The target is an acyl-CoA thioester hydrolase from Halobacteria.

Target sequence: MSTYVTEIPVRFRDIDAMGHVNNAVYATYLEQARTAYVRDVLGADLSSIPTVLASLSLEFRRPVLLEDGSVTVEIDVPELGESSVPMTYEIRAEDGVVAEAESVQVAVDDEGSSRPISEDHRTAIESYHGL

Starting antibody Fv, with heavy chain (HC) and light chain (LC) each numbered sequentially: VH: EVQLQQSGPELVKPGASVKMSCKASGYTFTSHSMHWVKQKPGQGLEWIGYIDIGYGYIKYNEKFKGKATLTSDKSSSTAYMELSSLTSEDSAVYYCARNFAMDYWGQGTLVTVSA VL: DIVMTQSPATLSVTPGDRVSLSCRASQSVNKNLHWYRQKSHESPRLLIKYVSQLESGIPSRFSGSGSGSDFTLSINSVEPEDVGVYYCQNGRNRPSTFGSGTKLEIK

Predicted starting complex, target first:
């Protein structure tokens, strides 16, 4: 069983007037991590995998600063639905977890209706995470 | 039982086009992708491209853009490939295969381009 | 394009030998690496998917290993029916590519 791990740089533009990474930017770190996940685990680009984000939740543990340089995003897929891919995340800096998150992506057809996860993607995800 | 049944051999003249078929049975056609692979006599395998049947997304190997056109018909569970502007370099066996980890293959369609 | 390099090009063996076939990718393919055998006058057949997962119906003498860009297909004890050409495949859509093949022969 493997947890997917990727590193996301903290950019000067991420920092708000209080000197911290803006809370909304954490969601962009998750999106960047999902893009890397699709490339690395599925061997594909996002345009070949039409999904919608059905839900996203974030719990903030501590602020991220520009001096942290980067964060590590860990992605796990605890199970697969027929059309849904639930993901859990930990965002980590050098001294520990700075945020936790959950999301659900739903595979869609060209009309935007849910469809079963393609077998290509199902087998790749299952193989990576040992499902 | 999963089966991919391809159309029969084609003998064609240079400059013509040919459209071949791959009829799928034994599984949910729209939950899988269909790939096309070229093999010249005595040579290796060359990926042409694929179509995600459920979404209709198509990706070609750049080498085959303008040469190959992939389509599908969900109602008949059939994938198609058309090859245009045929030359002798297009003489080969063409396979359809299901998914990126190509677990089922058609029997191949022989295309012979002769003057 | 990711170039898949297979070696050796031809391998002549005696039944019962243990053999290893090499496949190297010019860039990482992570675990999107699959192995096929093509017997004379037949379509290719999937042996191993995602580096090491043996396809249903394939004998346990076949195994796969490696990661990233360097992969090996092993046959623990070669049988006469194993004659054919073995291909590795980069299973990514950018584009998918095959190695040039290793021909396995019986002496």
């Amino acid at each position: 069983m493997s947890t997917y791990v990727t590193e996301i740089p903290v950019r000067f533009r991420d920092i708000d007037a209080m000197g911290h990474v803006n809370n909304a930017v954490y969601a962009t770190y998750l999106e960047q991590a999902r893009t890397a996940y699709v490339r690395d685990v599925l061997g594909a680009d996002l345009s070949s995998i039409p999904t919608v984000l059905a839900s996203l939740s974030l719990e903030f543990r501590r602020p991220v600063l520009l001096e942290d340089g980067s964060v590590t995003v860990e992605i796990d897929v605890p199970e697969l639905g027929e059309s849904s891919v639930p993901m859990t995340y930990e965002i980590r800096a050098e001294d520990g977890v700075v945020a936790e998150a959950e999301s659900v992506q739903v595979a869609v057809d060209d009309e935007g209706s849910s469809r079963p996860i393609s077998e290509d993607h199902r087998t790749a995800i299952e193989s990576y995470h040992g499902l | 039982e999963v089966q991919l049944q391809q159309s029969g051999p084609e003998l064609v003249k240079p400059g013509a086009s040919v459209k071949m078929s791959c009829k799928a049975s034994g599984y949910t056609f729209t939950s899988h992708s269909m790939h096309w692979v070229k093999q010249k006599p005595g040579q290796g395998l060359e990926w042409i491209g694929y179509i995600d049947i459920g979404y209709g997304y198509i990706k070609y190997n750049e080498k085959f853009k303008g040469k190959a056109t992939l389509t599908s018909d969900k109602s008949s569970s059939t994938a198609y490939m058309e090859l245009s502007s045929l030359t002798s370099e297009d003489s080969a066996v063409y396979y359809c295969a299901r998914n990126f980890a190509m677990d089922y293959w058609g029997q191949g369609t022989l295309v012979t381009v002769s003057a | 394009d990711i170039v898949m390099t297979q070696s050796p090009a031809t391998l002549s063996v005696t039944p019962g030998d243990r053999v290893s076939l090499s496949c190297r990718a010019s860039q990482s393919v992570n675990k999107n690496l699959h192995w096929y055998r093509q017997k004379s006058h037949e379509s290719p057949r999937l042996l191993i998917k995602y580096v090491s997962q043996l396809e249903s119906g394939i004998p346990s003498r076949f195994s796969g290993s490696g990661s990233g860009s360097d992969f090996t297909l092993s046959i623990n004890s070669v049988e006469p029916e194993d004659v054919g050409v073995y291909y590795c495949q980069n299973g990514r859509n950018r584009p998918s590519t095959f190695g040039s093949g290793t021909k396995l022969e019986i002496k």

All structures and binding effects below were predicted by computer, and none was measured.

## Mutant 1: LC 32

LC Asn32, in CDR-L1, only grazed target residues Asp40 to Gly43 and was swapped to Phe. Computed binding went down sharply, so the starting design stayed. The model could not place the antibody reliably, perhaps because a rigid, nonpolar ring fitted poorly against this helix end.

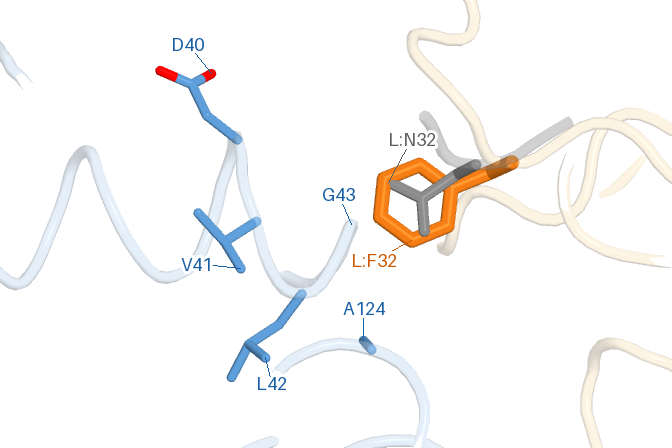
LC Asn32 to Phe near target Asp40 to Gly43, with the old side chain gray, the new one orange and the target blue. Only one of the repeated predictions is pictured each time, with dashes for its possible hydrogen bonds; the text follows the consensus of the predictions, so the two can differ.

## Mutant 2: HC 100, LC 32 and 95

LC Asn32 to Phe returned alongside HC Phe100 to Asn and LC Pro95 to Gln. Phe100 had rested against target Asp120 and hydrogen-bonded to it through its backbone, while Pro95 had no stable contact.

This mutant was far less likely to bind, by the model, and was dropped. No reliable complex emerged. Phe32 alone had done the same, so little could be learned about the other swaps.

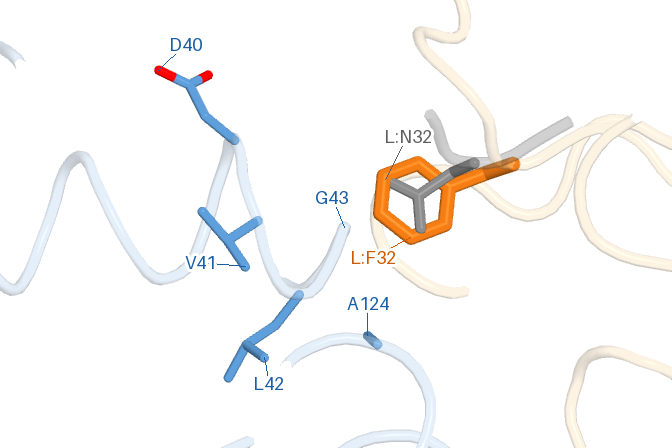
LC Asn32 to Phe, with target Asp40 to Gly43 and Ala124.

## Mutant 3: HC 54, LC 31 and 92

The swaps were HC Gly54 to Tyr, LC Lys31 to His and LC Arg92 to Leu. On the target, Gly54 had skimmed Asp109 and Arg115, Lys31 had brushed Ser2, and Arg92 had leaned on Gly43.

Computed binding went up, making this the best design so far. Tyr54 lay against Asp109 and Arg115. His31 hydrogen-bonded to the target's Val41 backbone and nestled among Val41, Ala124, Ser127 and Tyr128, while Leu92 made only faint contact. The two rings plausibly filled underused space, outweighing a lost salt bridge between HC Asp52 and target Arg115, though no swap was tested alone.

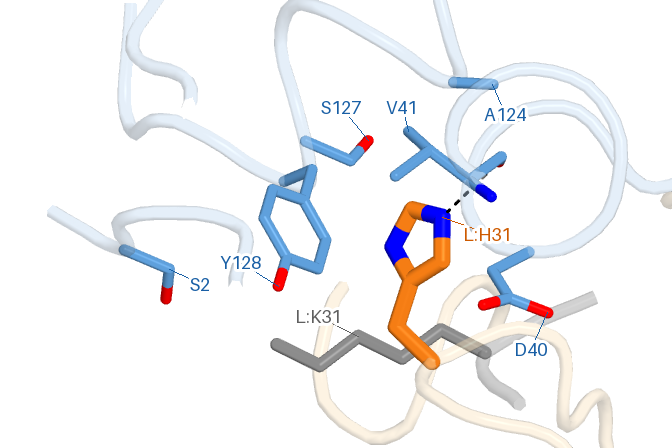
LC Lys31 to His, with target Val41, Ala124, Ser127 and Tyr128.

## Mutant 4: HC 100, LC 31 and 91

Next came HC Phe100 to Val, LC His31 to Ser and LC Gly91 to Val. Phe100 had kept its backbone bond to target Asp120, His31 sat by target Val41, and Gly91 just reached target Gly43.

The model rated binding much less likely, and the swaps were discarded. It found no trustworthy arrangement. Ser may have been too small to replace the His ring, but either Val could also have been responsible.

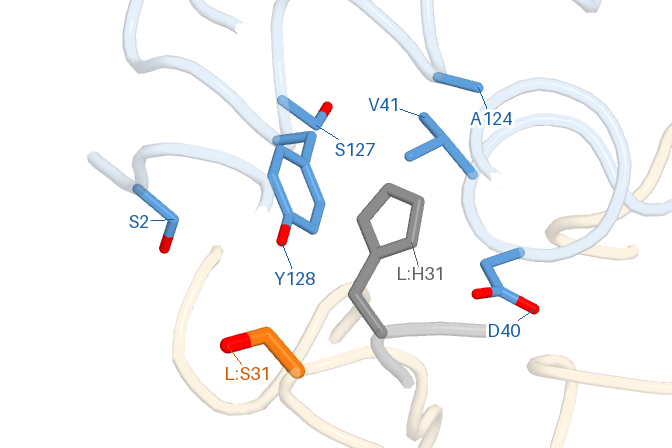
LC His31 to Ser, with target Val41, Ala124, Ser127 and Tyr128.

## Mutant 5: LC 93

LC Asn93, in CDR-L3, shared a backbone hydrogen bond with target Gly43 and touched Ala44. Swapping it to Pro sent computed binding down, so mutant 3 remained the best design so far.

Pro93 still met Gly43, but the hydrogen bond was gone, as was a salt bridge from LC Arg94 to target Asp40. Proline lacks a backbone NH and restricts loop shape, which may explain both losses.

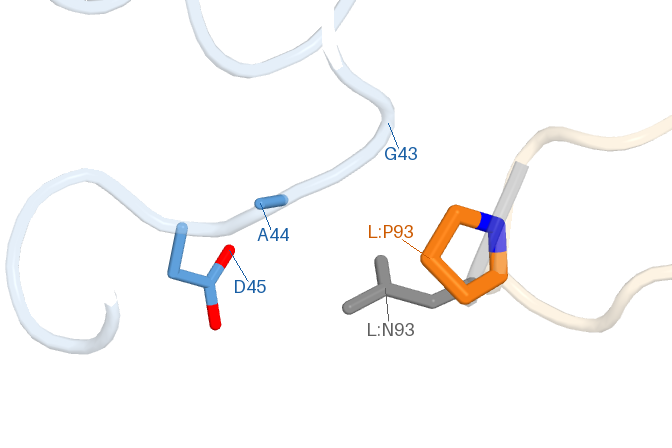
LC Asn93 to Pro, with target Gly43, Ala44 and Asp45.

## Mutant 6: HC 99 and 100, LC 93

LC Asn93 to Pro was combined with HC Asn99 to Gly and HC Phe100 to Asn. Both of these CDR-H3 residues had contacted target Asp120.

The combination was more likely to bind, by the model, and all three swaps were carried forward. Gly99 hardly reached Asp120, while Asn100 kept the backbone bond and settled against it. HC Ser33 gained a backbone bond to the same residue. Since Pro93 alone had hurt, the HC pair probably supplied the benefit, perhaps by letting the acidic side chain sit in a roomier, polar site.

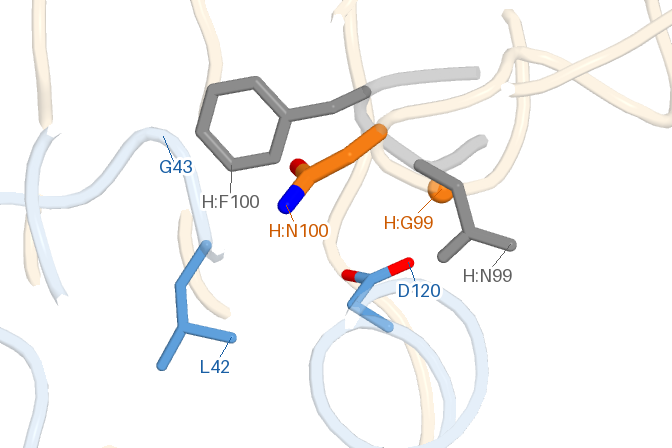
HC Asn99 to Gly and Phe100 to Asn, with target Leu42, Gly43 and Asp120.

## Mutant 7: LC 94

LC Arg94 lay against target Arg39, positive charge beside positive charge, and was swapped to Thr. Computed binding held about level, and Arg94 stayed.

Thr94 made no lasting contact, and HC Lys59 lost its salt bridge to target Asp45. Any relief from repulsion may have been offset by those losses.

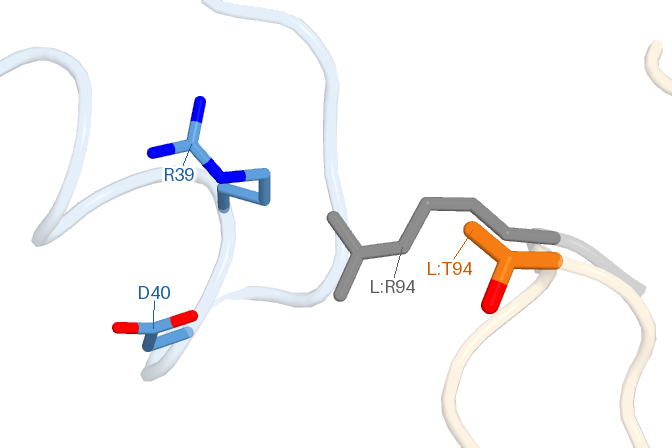
LC Arg94 to Thr, with target Arg39 and Asp40.

## Mutant 8: HC 55, LC 49 and 50

This mutant carried HC Tyr55 to Gly, LC Lys49 to Glu and LC Tyr50 to His. On the target, Tyr55 had touched Pro50 and hydrogen-bonded to Arg115 and the Val108 backbone. Lys49 had met Thr123, and Tyr50 had covered Thr123, Ala124 and Ser127.

Down went computed binding, and none was kept. His50 preserved its predecessor's contacts, but Gly55 and Glu49 scarcely reached the target. Removing the well-connected Tyr55 side chain was a likely cost.

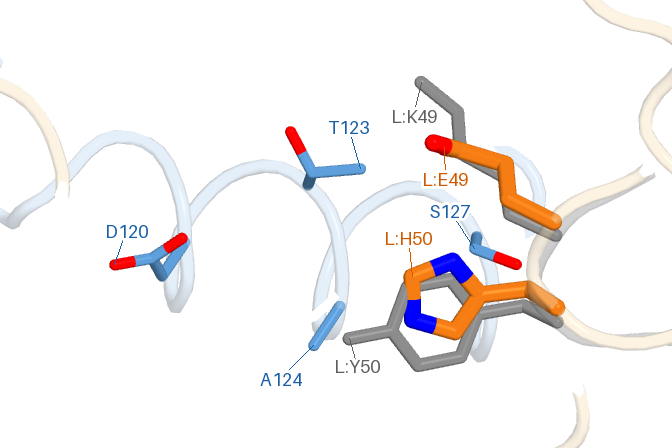
LC Lys49 to Glu and Tyr50 to His, with target Thr123, Ala124 and Ser127.

## Mutant 9: HC 54, 55 and 99

The swaps were HC Tyr54 to His, HC Tyr55 to Arg and HC Gly99 to Tyr. Both tyrosines had flanked target Arg115, and Gly99 had grazed target Asp120.

By the model, binding became far less likely, so mutant 6 stood. No dependable complex was found. Arg55 could have repelled Arg115, or Tyr99 could have crowded Asp120.

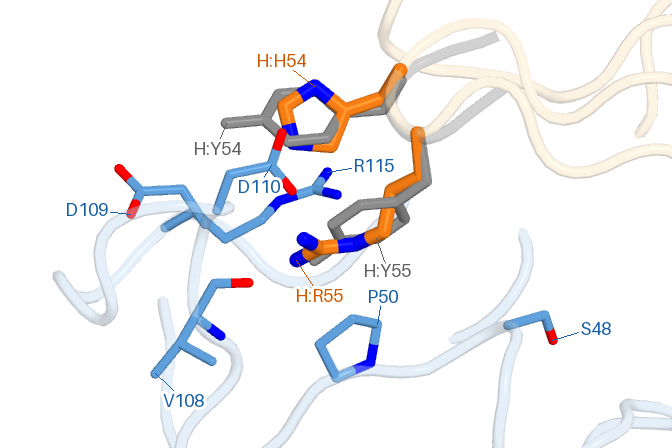
HC Tyr54 to His and Tyr55 to Arg, laid onto the earlier design's pose, with target Pro50, Val108, Asp109 and Arg115.

## Mutant 10: HC 99, LC 30 and 31

HC Gly99 to Leu came with LC Asn30 to Gly and LC His31 to Lys. These residues had bordered target Asp120, Asp40 and Val41, respectively.

Computed binding fell, and the mutant was set aside. Leu99 touched target Glu119 and Asp120, but HC Ser33 lost its backbone bond to Asp120. Gly30 lost contact, and Lys31 left Val41 and Ala124 to hydrogen-bond with target Ser2 and the Tyr128 backbone. Those new contacts apparently did not repay the losses.

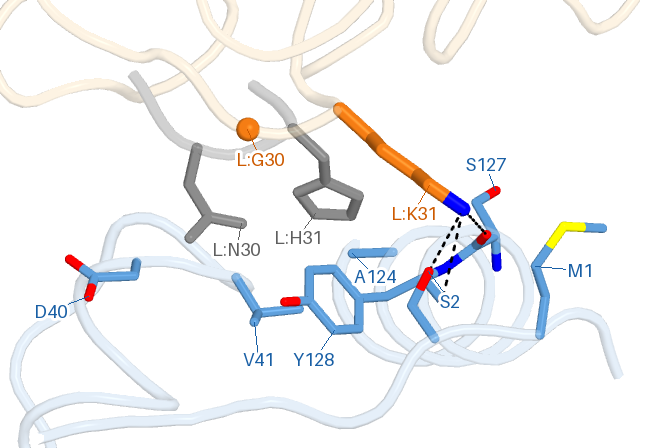
LC Asn30 to Gly and His31 to Lys, with target Ser2, Asp40, Val41 and Tyr128.

## Mutant 11: LC 49

LC Lys49, a framework residue touching target Thr123, was swapped to Tyr. The model judged binding more likely, and this became the best design so far.

Tyr49 touched the same residue, and LC Gln53 lost a hydrogen bond to target Ser127, so the contacts did not explain the gain. A flat ring may simply have covered the helix better than a flexible, charged chain.

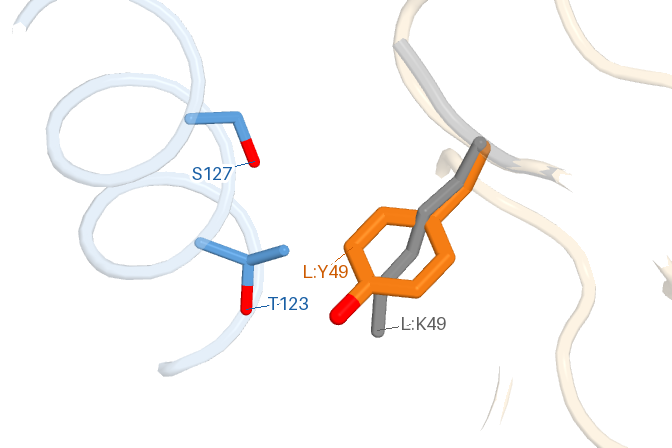
LC Lys49 to Tyr, with target Thr123 and Ser127.

## Mutant 12: HC 50, LC 30 and 92

Here the swaps were HC Tyr50 to Leu, LC Asn30 to Tyr and LC Leu92 to Met. On the target, Tyr50 had brushed Ser48, Asn30 had rested on Asp40, and Leu92 had skimmed Arg39 and Gly43.

Computed binding was essentially unchanged, so nothing was adopted. Tyr30 still met Asp40, Met92 stayed peripheral and Leu50 had no regular contact, suggesting fairly tolerant positions.

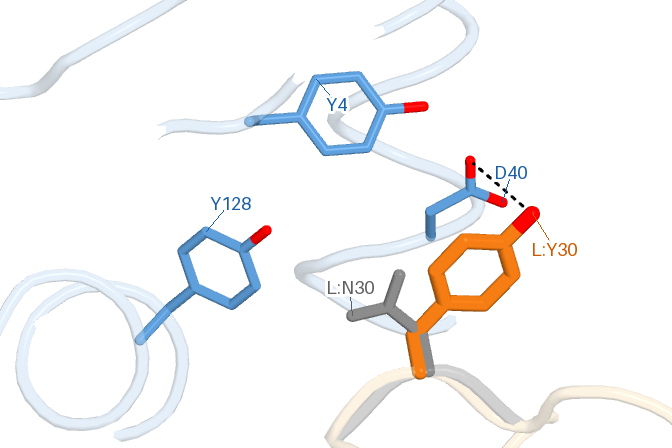
LC Asn30 to Tyr, with target Tyr4, Asp40 and Tyr128.

## Mutant 13: HC 30 and 57, LC 50

HC Thr30 to Glu joined HC Tyr57 to Phe and LC Tyr50 to Asp. Thr30 had grazed target Arg115, Tyr57 had hydrogen-bonded to target Asp45 and touched Ser48, and Tyr50 had covered the Thr123 helix.

A steep drop in computed binding ruled this out. The antibody shifted, and HC Tyr55 lost both hydrogen bonds. Glu30 found no partner, Phe57 lacked the hydroxyl for Asp45, and Asp50 made only a hydrogen bond to Ser127. Losing the ring and adding acids against an acidic target may both have hurt.

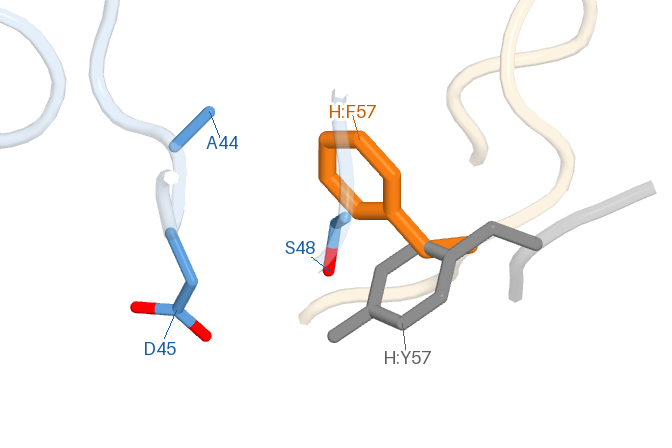
HC Tyr57 to Phe, with target Ala44, Asp45 and Ser48.

## Mutant 14: HC 57, LC 32 and 94

The swaps were HC Tyr57 to Glu, LC Asn32 to Lys and LC Arg94 to Asn. Their target partners had been Asp45 and Ser48, the Asp40 backbone, and Arg39, respectively.

This mutant was much less likely to bind, by the model, and was rejected. Lys32 kept the hydrogen bond to Asp40, Asn94 lost contact, and Glu57 only brushed Ser48. LC His31's bond to Val41 and HC Lys59's salt bridge to Asp45 also disappeared. Repulsion between Glu57 and Asp45 was one plausible cause.

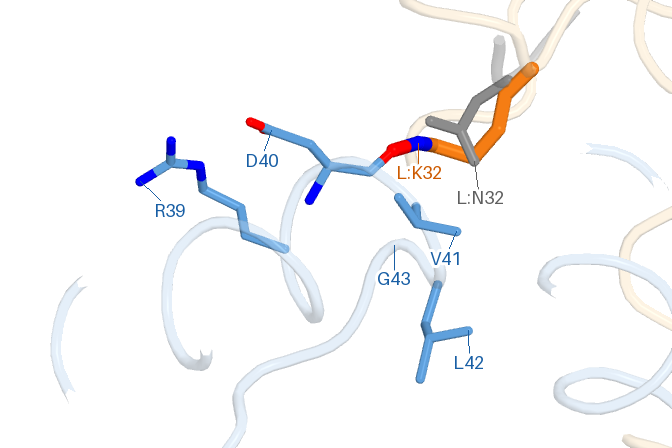
LC Asn32 to Lys, with target Arg39 to Gly43.

## Mutant 15: HC 100

HC Asn100, which touched target Asp120 and bonded to it through its backbone, was swapped to Asp. Computed binding went down, so Asn was retained.

Asp100 kept both contacts but put two negative charges together, and HC Lys59's salt bridge to target Asp45 was lost. With side-chain size nearly unchanged, repulsion was the likeliest reason.

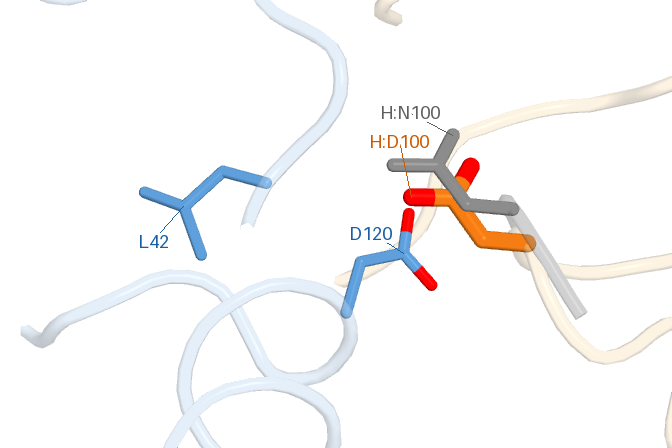
HC Asn100 to Asp, with target Leu42 and Asp120.

## What the predictions favored

Mutant 11 was the best overall, with computed binding far above the start. It carried HC Tyr54, Gly99 and Asn100, plus LC His31, Tyr49, Leu92 and Pro93.

Final sequence: VH: EVQLQQSGPELVKPGASVKMSCKASGYTFTSHSMHWVKQKPGQGLEWIGYIDIYYGYIKYNEKFKGKATLTSDKSSSTAYMELSSLTSEDSAVYYCARGNAMDYWGQGTLVTVSA VL: DIVMTQSPATLSVTPGDRVSLSCRASQSVNHNLHWYRQKSHESPRLLIYYVSQLESGIPSRFSGSGSGSDFTLSINSVEPEDVGVYYCQNGLPRPSTFGSGTKLEIK

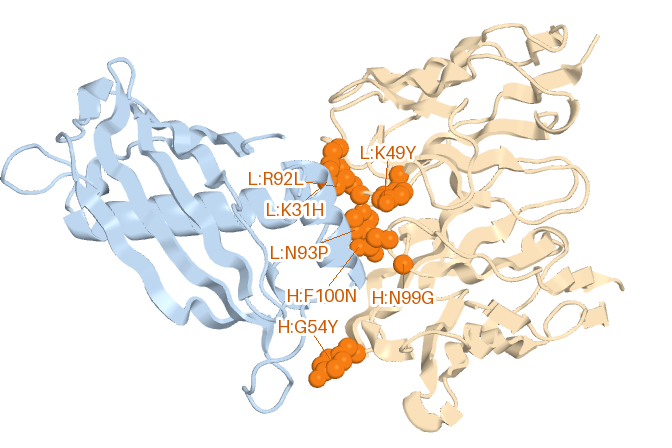
The final complex, with the target pale blue, the binder pale orange and side chains that differ from the start as orange spheres.

The predictions favored small or neutral polar residues around target Glu119 and Asp120, supplied by HC Ser31, Ser33, Gly99 and Asn100. Elsewhere they favored rings: HC Tyr54 and Tyr55 around target Arg115, LC Tyr49 and Tyr50 along the Thr123 helix, and LC His31 between target Val41 and Tyr128. Target Asp45 was served by HC Tyr57's hydroxyl and HC Lys59's positive charge, and the Asp40 backbone by LC Asn32.

They disfavored Phe at LC 32, an acid at HC 100, and Pro at LC 93 without the accompanying CDR-H3 swaps. Mutants that stripped away the rings or enlarged HC 99 also fared worse in the model, although those swaps were only tested in combination.